The target is a type II toxin-antitoxin system mRNA interferase toxin of the RelE/StbE family, from Bacteria candidate phyla.

Target sequence: MQVSFSPQFIRLFRKLPSALQEEALEKIEVFKDASNHQQLKVHKLKGELKNCYSFSVNYQYRILFLYFDKRKTEAVLLTVGDHDVYRGQ

Starting nanobody (VHH), numbered sequentially: EVQLLESGGGLVQPGGSLRLSCAASGFSFDDYGMSWVRQAPGKGPEWVSGIAFIGGDTYYADSVKGRFTISRDNSKNTLYLQMNSLRAEDTAVYYCAKGGFYVSGGHRYDYRGQGTLVTVSS

Predicted complex (target, then binder):
């Protein structure tokens, strides 16, 4: 599947320590194969973010995204962060 | 074949408004998210706004938040951008694009039209 980075995602990503940047990029590559989505704990969000999803970078950090087409062939990365990722939209 | 036709650009004074339209054909419009991208003279493309394929979720660059509104009418296969409180720095050619948005600096905007020019000047 294709993955696009929003400008907001890029700004937040660049603020991460370099080790976390490398870990996030590794997990983004794993995420491109939908067979890995259970392993990454992909799940749909509720409330104000009900059309958004998240996947794990590690125990502390997640990436927030949405699917940009009905067949889920493209995802757009929106934010990256710890518990605050759910409050930044 | 995918076809996108932008219209509604023109010359407007600072503080003014314009509404851009994008007529889409050659694909199932309501199955895809859509975006507006702009390119100012001598600069690279800048993503402006996106709208999801479902649920009406909209997303904006920080530079246009609160001034621009993206919308779509799936019955007319048409994407819109309402631009209010226009500023000189909004001067650009505006393109609609099928699908998501890419990082500026060389990512492709496949399936875009020829664009419509917006000039904001006194």
């Amino acid at each position: 599947m294709q993955v696009s980075f929003s400008p907001q995602f890029i700004r937040l990503f660049r603020k991460l320590p370099s080790a976390l940047q490398e870990e996030a990029l590794e997990k983004i590559e794993v995420f491109k194969d939908a067979s890995n989505h259970q392993q990454l704990k992909v799940h749909k969000l509720k409330g104000e973010l009900k059309n958004c999803y998240s996947f794990s970078v590690n125990y502390q950090y997640r990436i927030l995204f949405l699917y940009f087409d009905k067949r889920k062939t493209e995802a757009v990365l929106l934010t990256v962060g710890d518990h605050d990722v759910y409050r930044g939209q | 074949e995918v076809q996108l036709l932008e219209s509604g650009g023109g010359l407007v004074q600072p503080g003014g408004s314009l509404r851009l339209s994008c007529a889409a054909s050659g694909f199932s419009f309501d199955d895809y998210g859509m975006s507006w991208v702009r390119q100012a003279p001598g600069k690279g493309p800048e993503w402006v706004s996106g709208i999801a394929f479902i649920g009406g979720d909209t997303y904006y660059a920080d530079s246009v938040k609160g001034r621009f509104t993206i919308s779509r009418d799936n019955s007319k296969n048409t994407l819109y951008l309402q631009m209010n409180s226009l500023r000189a720095e909004d001067t650009a050619v505006y393109y609609c694009a099928k699908g998501g948005f890419y990082v500026s600096g060389g990512h492709r905007y496949d399936y875009r039209g020829q664009g419509t020019l917006v000039t904001v000047s006194s």

All structures and binding outcomes here are computational estimates, and none has been measured.

## Mutant 1: F53T/G99N

In the starting binder, the first baseline, CDR2 Phe53 rests against target Phe68, Asp69 and Lys70, while CDR3 Gly99 grazes target Phe68 and Glu74. With F53T/G99N, predicted affinity is far lower. No reliable binding mode emerges. Loss of the ring against the target loop may contribute, but the two changes are not separated.

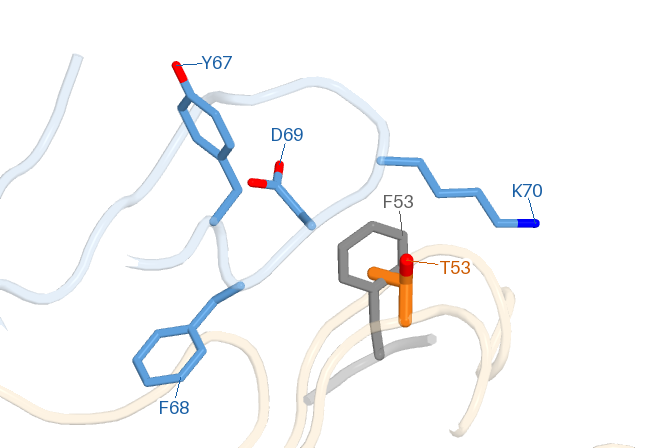
F53T beside target Phe68, Asp69 and Lys70, with the old side chain gray, the new one orange and target residues blue. Each close-up shows one of several predicted models, with close polar atoms joined by dashes; the description keeps to bonds found in a majority of the models.

## Mutant 2: G99N/F101Y

G99N/F101Y repeats the change at binder Gly99 and adds a hydroxyl to CDR3 Phe101, whose backbone hydrogen-bonds to target Ser4. The mutant comes out far behind in the prediction. Its placement is too uncertain for contacts to explain why.

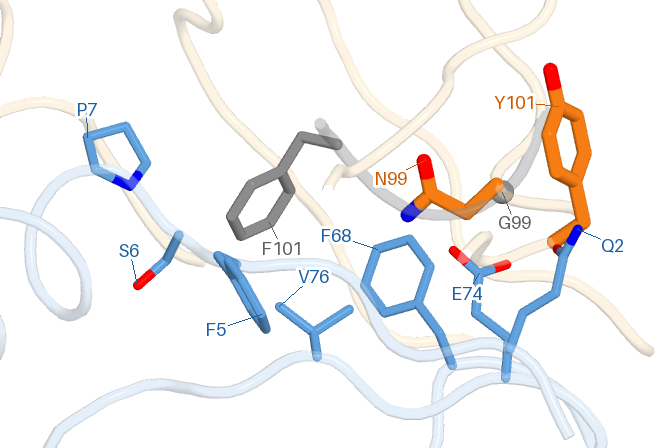
G99N/F101Y laid onto the baseline pose, near target Ser6, Phe68, Glu74 and Val76.

## Mutant 3: F53W/G100M

F53W/G100M enlarges the binder ring lying on target Phe68, Asp69 and Lys70, and adds a side chain at CDR3 Gly100, whose backbone hydrogen-bonds to target Glu74. Predicted binding is improved, and this mutant becomes the baseline. Trp53 keeps the loop contacts and adds a hydrogen bond to the target Asp69 backbone. Met100 retains its backbone bond and lies against target Ser4, Phe68, Glu74 and Val76. Either change could help by burying more surface.

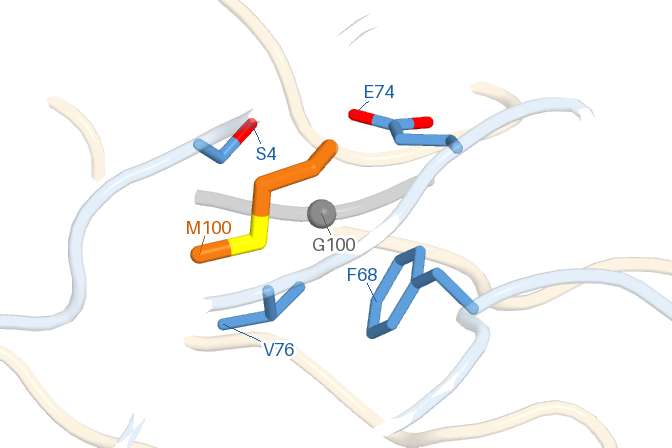
G100M among target Ser4, Phe68, Glu74 and Val76.

## Mutant 4: D31E/G33V

D31E/G33V alters two CDR1 residues that form main-chain hydrogen bonds with the target backbone: Asp31 with target Lys70, which it also leans on, and Gly33 with target Phe68. The pair is predicted to destabilize the complex greatly. No dependable pose remains, possibly because branched valine prevents the close backbone approach that glycine allows.

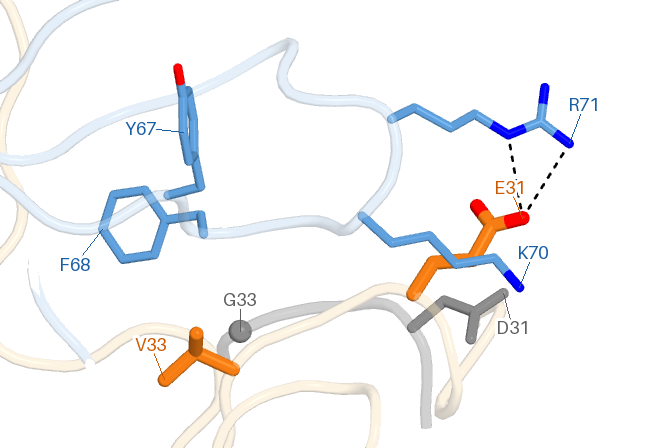
D31E/G33V near target Tyr67, Phe68, Lys70 and Arg71.

## Mutant 5: G33Y/A52L

G33Y/A52L enlarges two binder residues that meet target Phe68, Gly33 through its backbone and CDR2 Ala52 through packing. This mutant is far inferior by the score. It cannot be placed with confidence, and crowding around Phe68 by either side chain is a plausible cause.

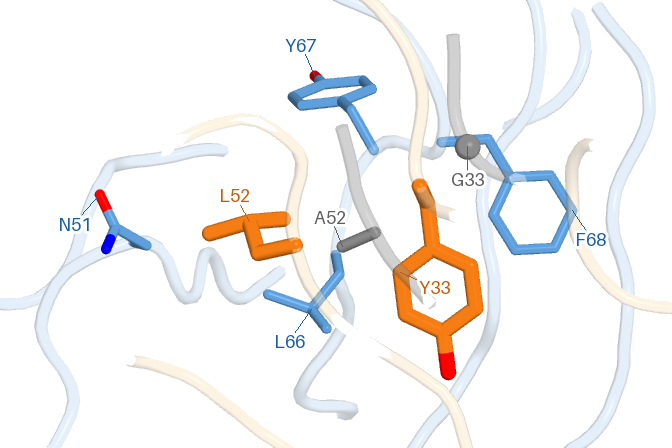
G33Y/A52L with target Asn51, Leu66, Tyr67 and Phe68.

## Mutant 6: D31Y/W53V

D31Y/W53V replaces binder Asp31, which contacts target Lys70, and binder Trp53, which covers target Phe68 through Lys70. Predicted binding is sharply reduced, with no credible bound arrangement. Valine is probably too short to cover the loop, although Tyr31 may also contribute.

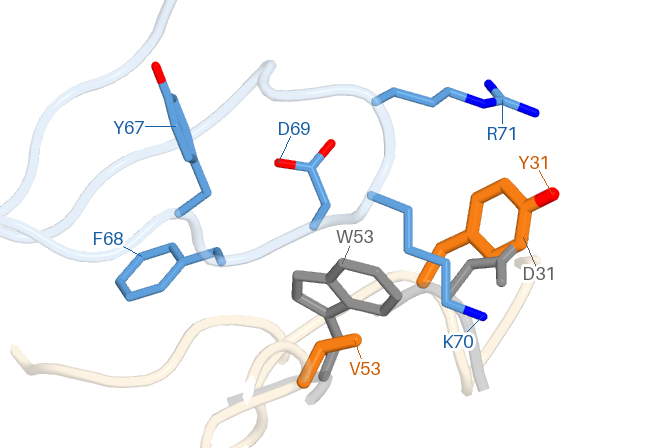
D31Y/W53V along target Tyr67 through Arg71.

## Mutant 7: Y32R

Y32R exchanges CDR1 Tyr32, which sits against target Asp69, for a flexible cation. Predicted affinity is much lower, and the binder finds no well-defined position. This single change suggests that the ring supports the contact or the shape of CDR1 in a way that a possible charge pair cannot replace.

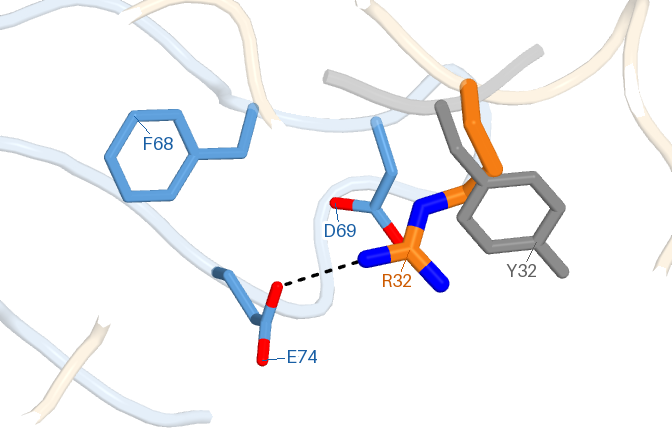
Y32R beside target Phe68, Asp69 and Glu74.

## Mutant 8: W53D/Y59L

W53D/Y59L removes two CDR2 rings: Trp53 on the target Phe68–Lys70 loop, and Tyr59 on target strand residues Leu66 and Leu78. The prediction puts this mutant far behind, without a trustworthy pose. A carboxylate near target Asp69 may be repelled, and leucine may cover the strands less well.

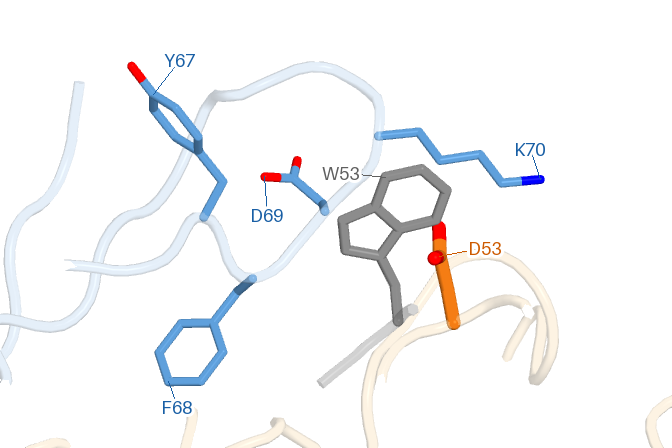
W53D next to target Tyr67, Phe68, Asp69 and Lys70.

## Mutant 9: G99N

G99N alone replaces binder Gly99, which only brushes target Phe68 and Glu74. Predicted binding is essentially unchanged, and the baseline keeps glycine. Asn99 touches and hydrogen-bonds to target Glu74. Binder Trp53 gains a backbone bond with target Phe68 and binder Tyr59 reaches target Val76, but framework Trp47 leaves target Pro7, so gains and losses may cancel. This tolerance points toward F53T and F101Y as the liabilities in mutants 1 and 2, though their baseline differs.

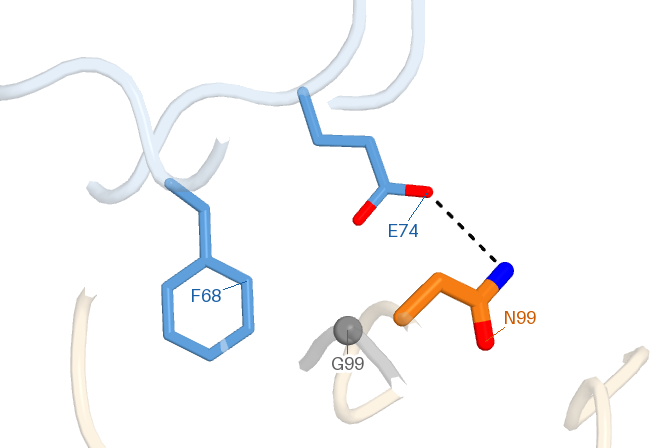
G99N with target Phe68 and Glu74.

## Mutant 10: G55T/Y102F

G55T/Y102F alters CDR2 Gly55 and CDR3 Tyr102, which make marginal contact with target Asn51 and Ser4, respectively. By the score, the result is greatly inferior. No convincing complex is modelled, and such faint original contacts do not explain the loss.

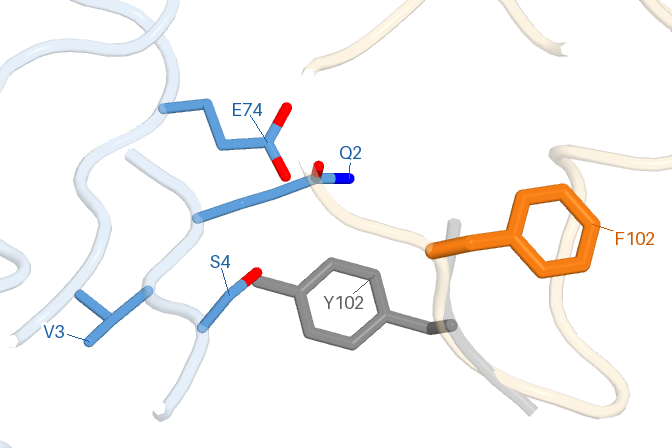
Y102F laid onto the baseline pose, near target Gln2, Val3, Ser4 and Glu74.

## Mutant 11: S35V/D57S

S35V/D57S changes CDR1 Ser35, at the edge of target Phe68, and CDR2 Asp57, which in this baseline lies against target Leu66. The mutant comes out ahead in the prediction, and both changes are carried forward. Val35 packs against Phe68, while Ser57 scarcely reaches Leu66. Binder Trp53 gains a backbone bond with target Phe68, and binder Ile54 meets target Asn51. Better nonpolar packing, removal of a charge beside leucine, or both could account for the gain.

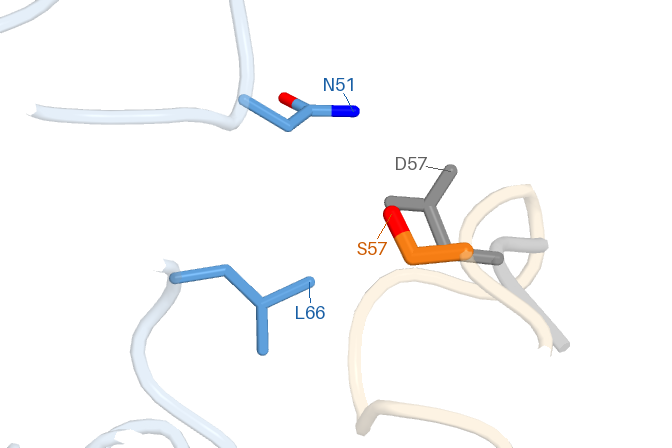
D57S near target Asn51 and Leu66.

## Mutant 12: Y59F

Y59F removes the hydroxyl from binder Tyr59, which rests on target Leu66 and Leu78. Predicted affinity is much higher, making this the new baseline. Phe59 keeps both contacts and adds target Ser6 and Val76, although binder Ile54 leaves target Asn51. The ring probably settles better into this largely hydrophobic patch when there is no polar group to bury.

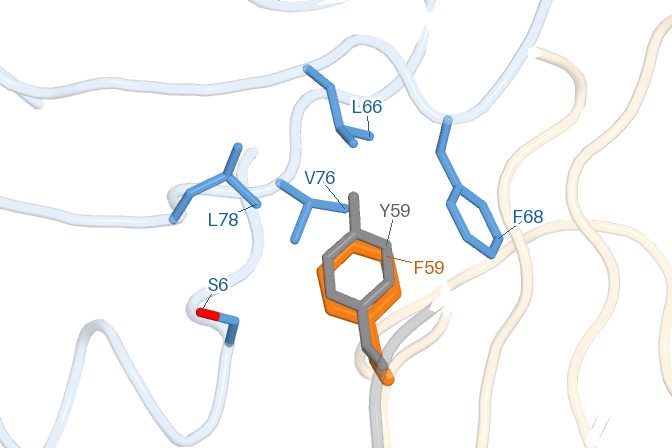
Y59F among target Ser6, Leu66, Phe68, Val76 and Leu78.

## Mutant 13: G33D/F101M

G33D/F101M replaces binder Gly33, the backbone partner of target Phe68, and binder Phe101. In this baseline, Phe101 covers target Ser4, Ser6, Phe68 and Val76, and its backbone bonds to target Glu74. The changes are predicted to destabilize the complex severely, leaving its geometry unresolved. Crowding at position 33 and loss of the flat ring at 101 are both plausible causes.

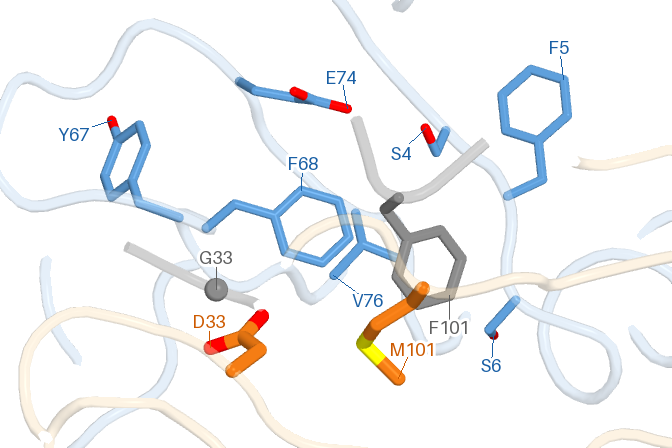
G33D/F101M with target Ser4, Ser6, Phe68, Glu74 and Val76.

## Mutant 14: W53Y/F101N

W53Y/F101N puts a smaller binder ring on the target Phe68–Lys70 loop and an amide where binder Phe101 covers the patch around target Val76. Predicted binding is reduced. Tyr53 preserves the loop contacts and adds target Tyr67, whereas Asn101 makes no persistent contact. Binder Phe59 and Met100 now touch target Phe68, but apparently cannot compensate. Loss of Phe101 is the likelier cause.

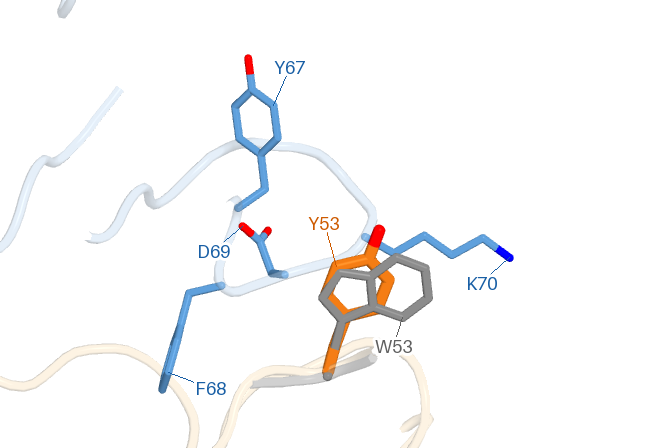
W53Y beside target Tyr67, Phe68, Asp69 and Lys70.

## Mutant 15: D31Y/G99Y

D31Y/G99Y introduces rings at binder Asp31, on target Lys70, and binder Gly99, which skims target Phe68 and Glu74. The mutant is inferior by the score. Tyr31 keeps the packing and backbone bond with Lys70, while Tyr99 makes only glancing contacts. Binder Phe101 loses target Ser4, Phe68 and its bond to Glu74, as binder Met100 takes up target Ser4, Phe68 and Val76. The bulk of Tyr99 may therefore rearrange CDR3 unfavorably.

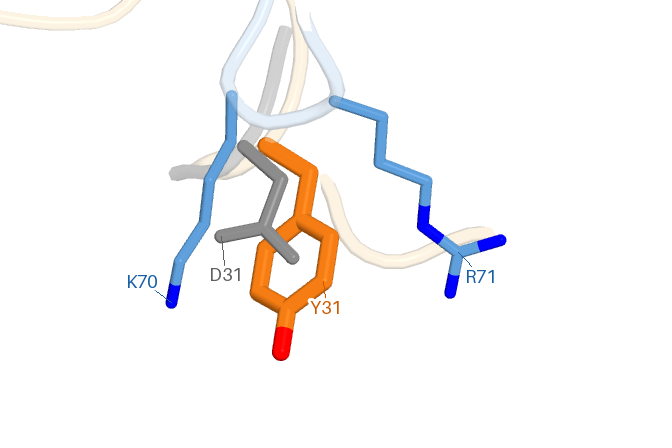
D31Y next to target Lys70 and Arg71.

## Mutant 16: I51F/F101R

I51F/F101R changes CDR2 Ile51, in slight contact with target Phe68, and binder Phe101, on target Ser4, Ser6, Phe68 and Val76. Predicted affinity is far lower, and no reliable pose is found. Arginine probably suits this partly nonpolar patch poorly, though Phe51 could also distort CDR2.

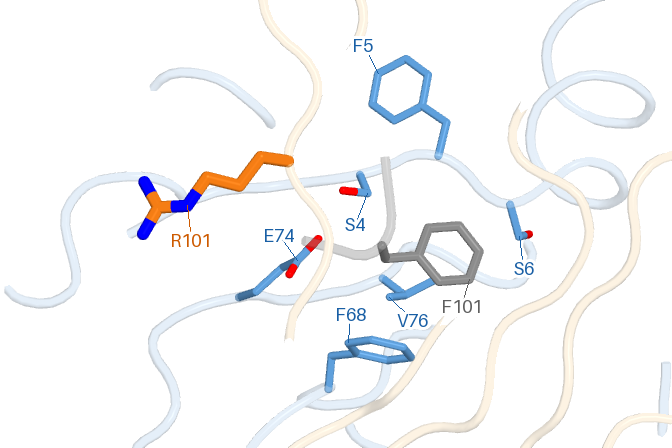
F101R laid onto the baseline pose, near target Ser4, Ser6, Phe68, Glu74 and Val76.

## Overall best design and target preferences

Mutant 12, carrying S35V/F53W/D57S/Y59F/G100M, is the best design and comes out far ahead of the start in the prediction, with a confidently modelled interface.

Final sequence: EVQLLESGGGLVQPGGSLRLSCAASGFSFDDYGMVWVRQAPGKGPEWVSGIAWIGGSTFYADSVKGRFTISRDNSKNTLYLQMNSLRAEDTAVYYCAKGMFYVSGGHRYDYRGQGTLVTVSS

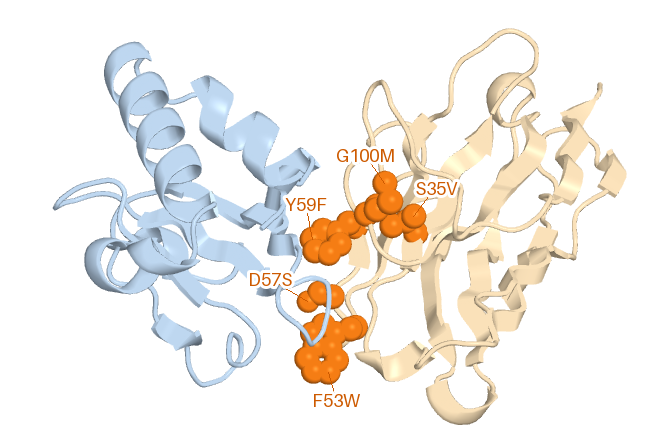
The final complex, with the target pale blue, the binder pale orange and side chains that differ from the start as orange spheres.

The predictions favor nonpolar coverage of target Phe68 and the neighboring strand residues Leu66, Val76 and Leu78. Binder Phe59 and Phe101 supply much of it, with Val35 and Ala52 alongside. The clearest gain is phenylalanine over tyrosine at 59; support for the other retained changes comes only from pairs.

Along the target Phe68–Lys70 loop, they favor a large aromatic at binder position 53 and backbone hydrogen bonds from positions 31, 33 and 53, with glycine kept at 33 and tyrosine at 32. The backbones of binder Met100 and Phe101 hold target Glu74. In the framework, Trp47 rests on target Pro7 and Asp62 forms a salt bridge with target Arg11, although binder Lys65 places a like charge nearby.

The predictions argue against arginine at binder position 32. From paired changes only, they also disfavor any side chain at 33, small or acidic residues at 53, tyrosine at 99, replacement of Phe101, and G55T/Y102F.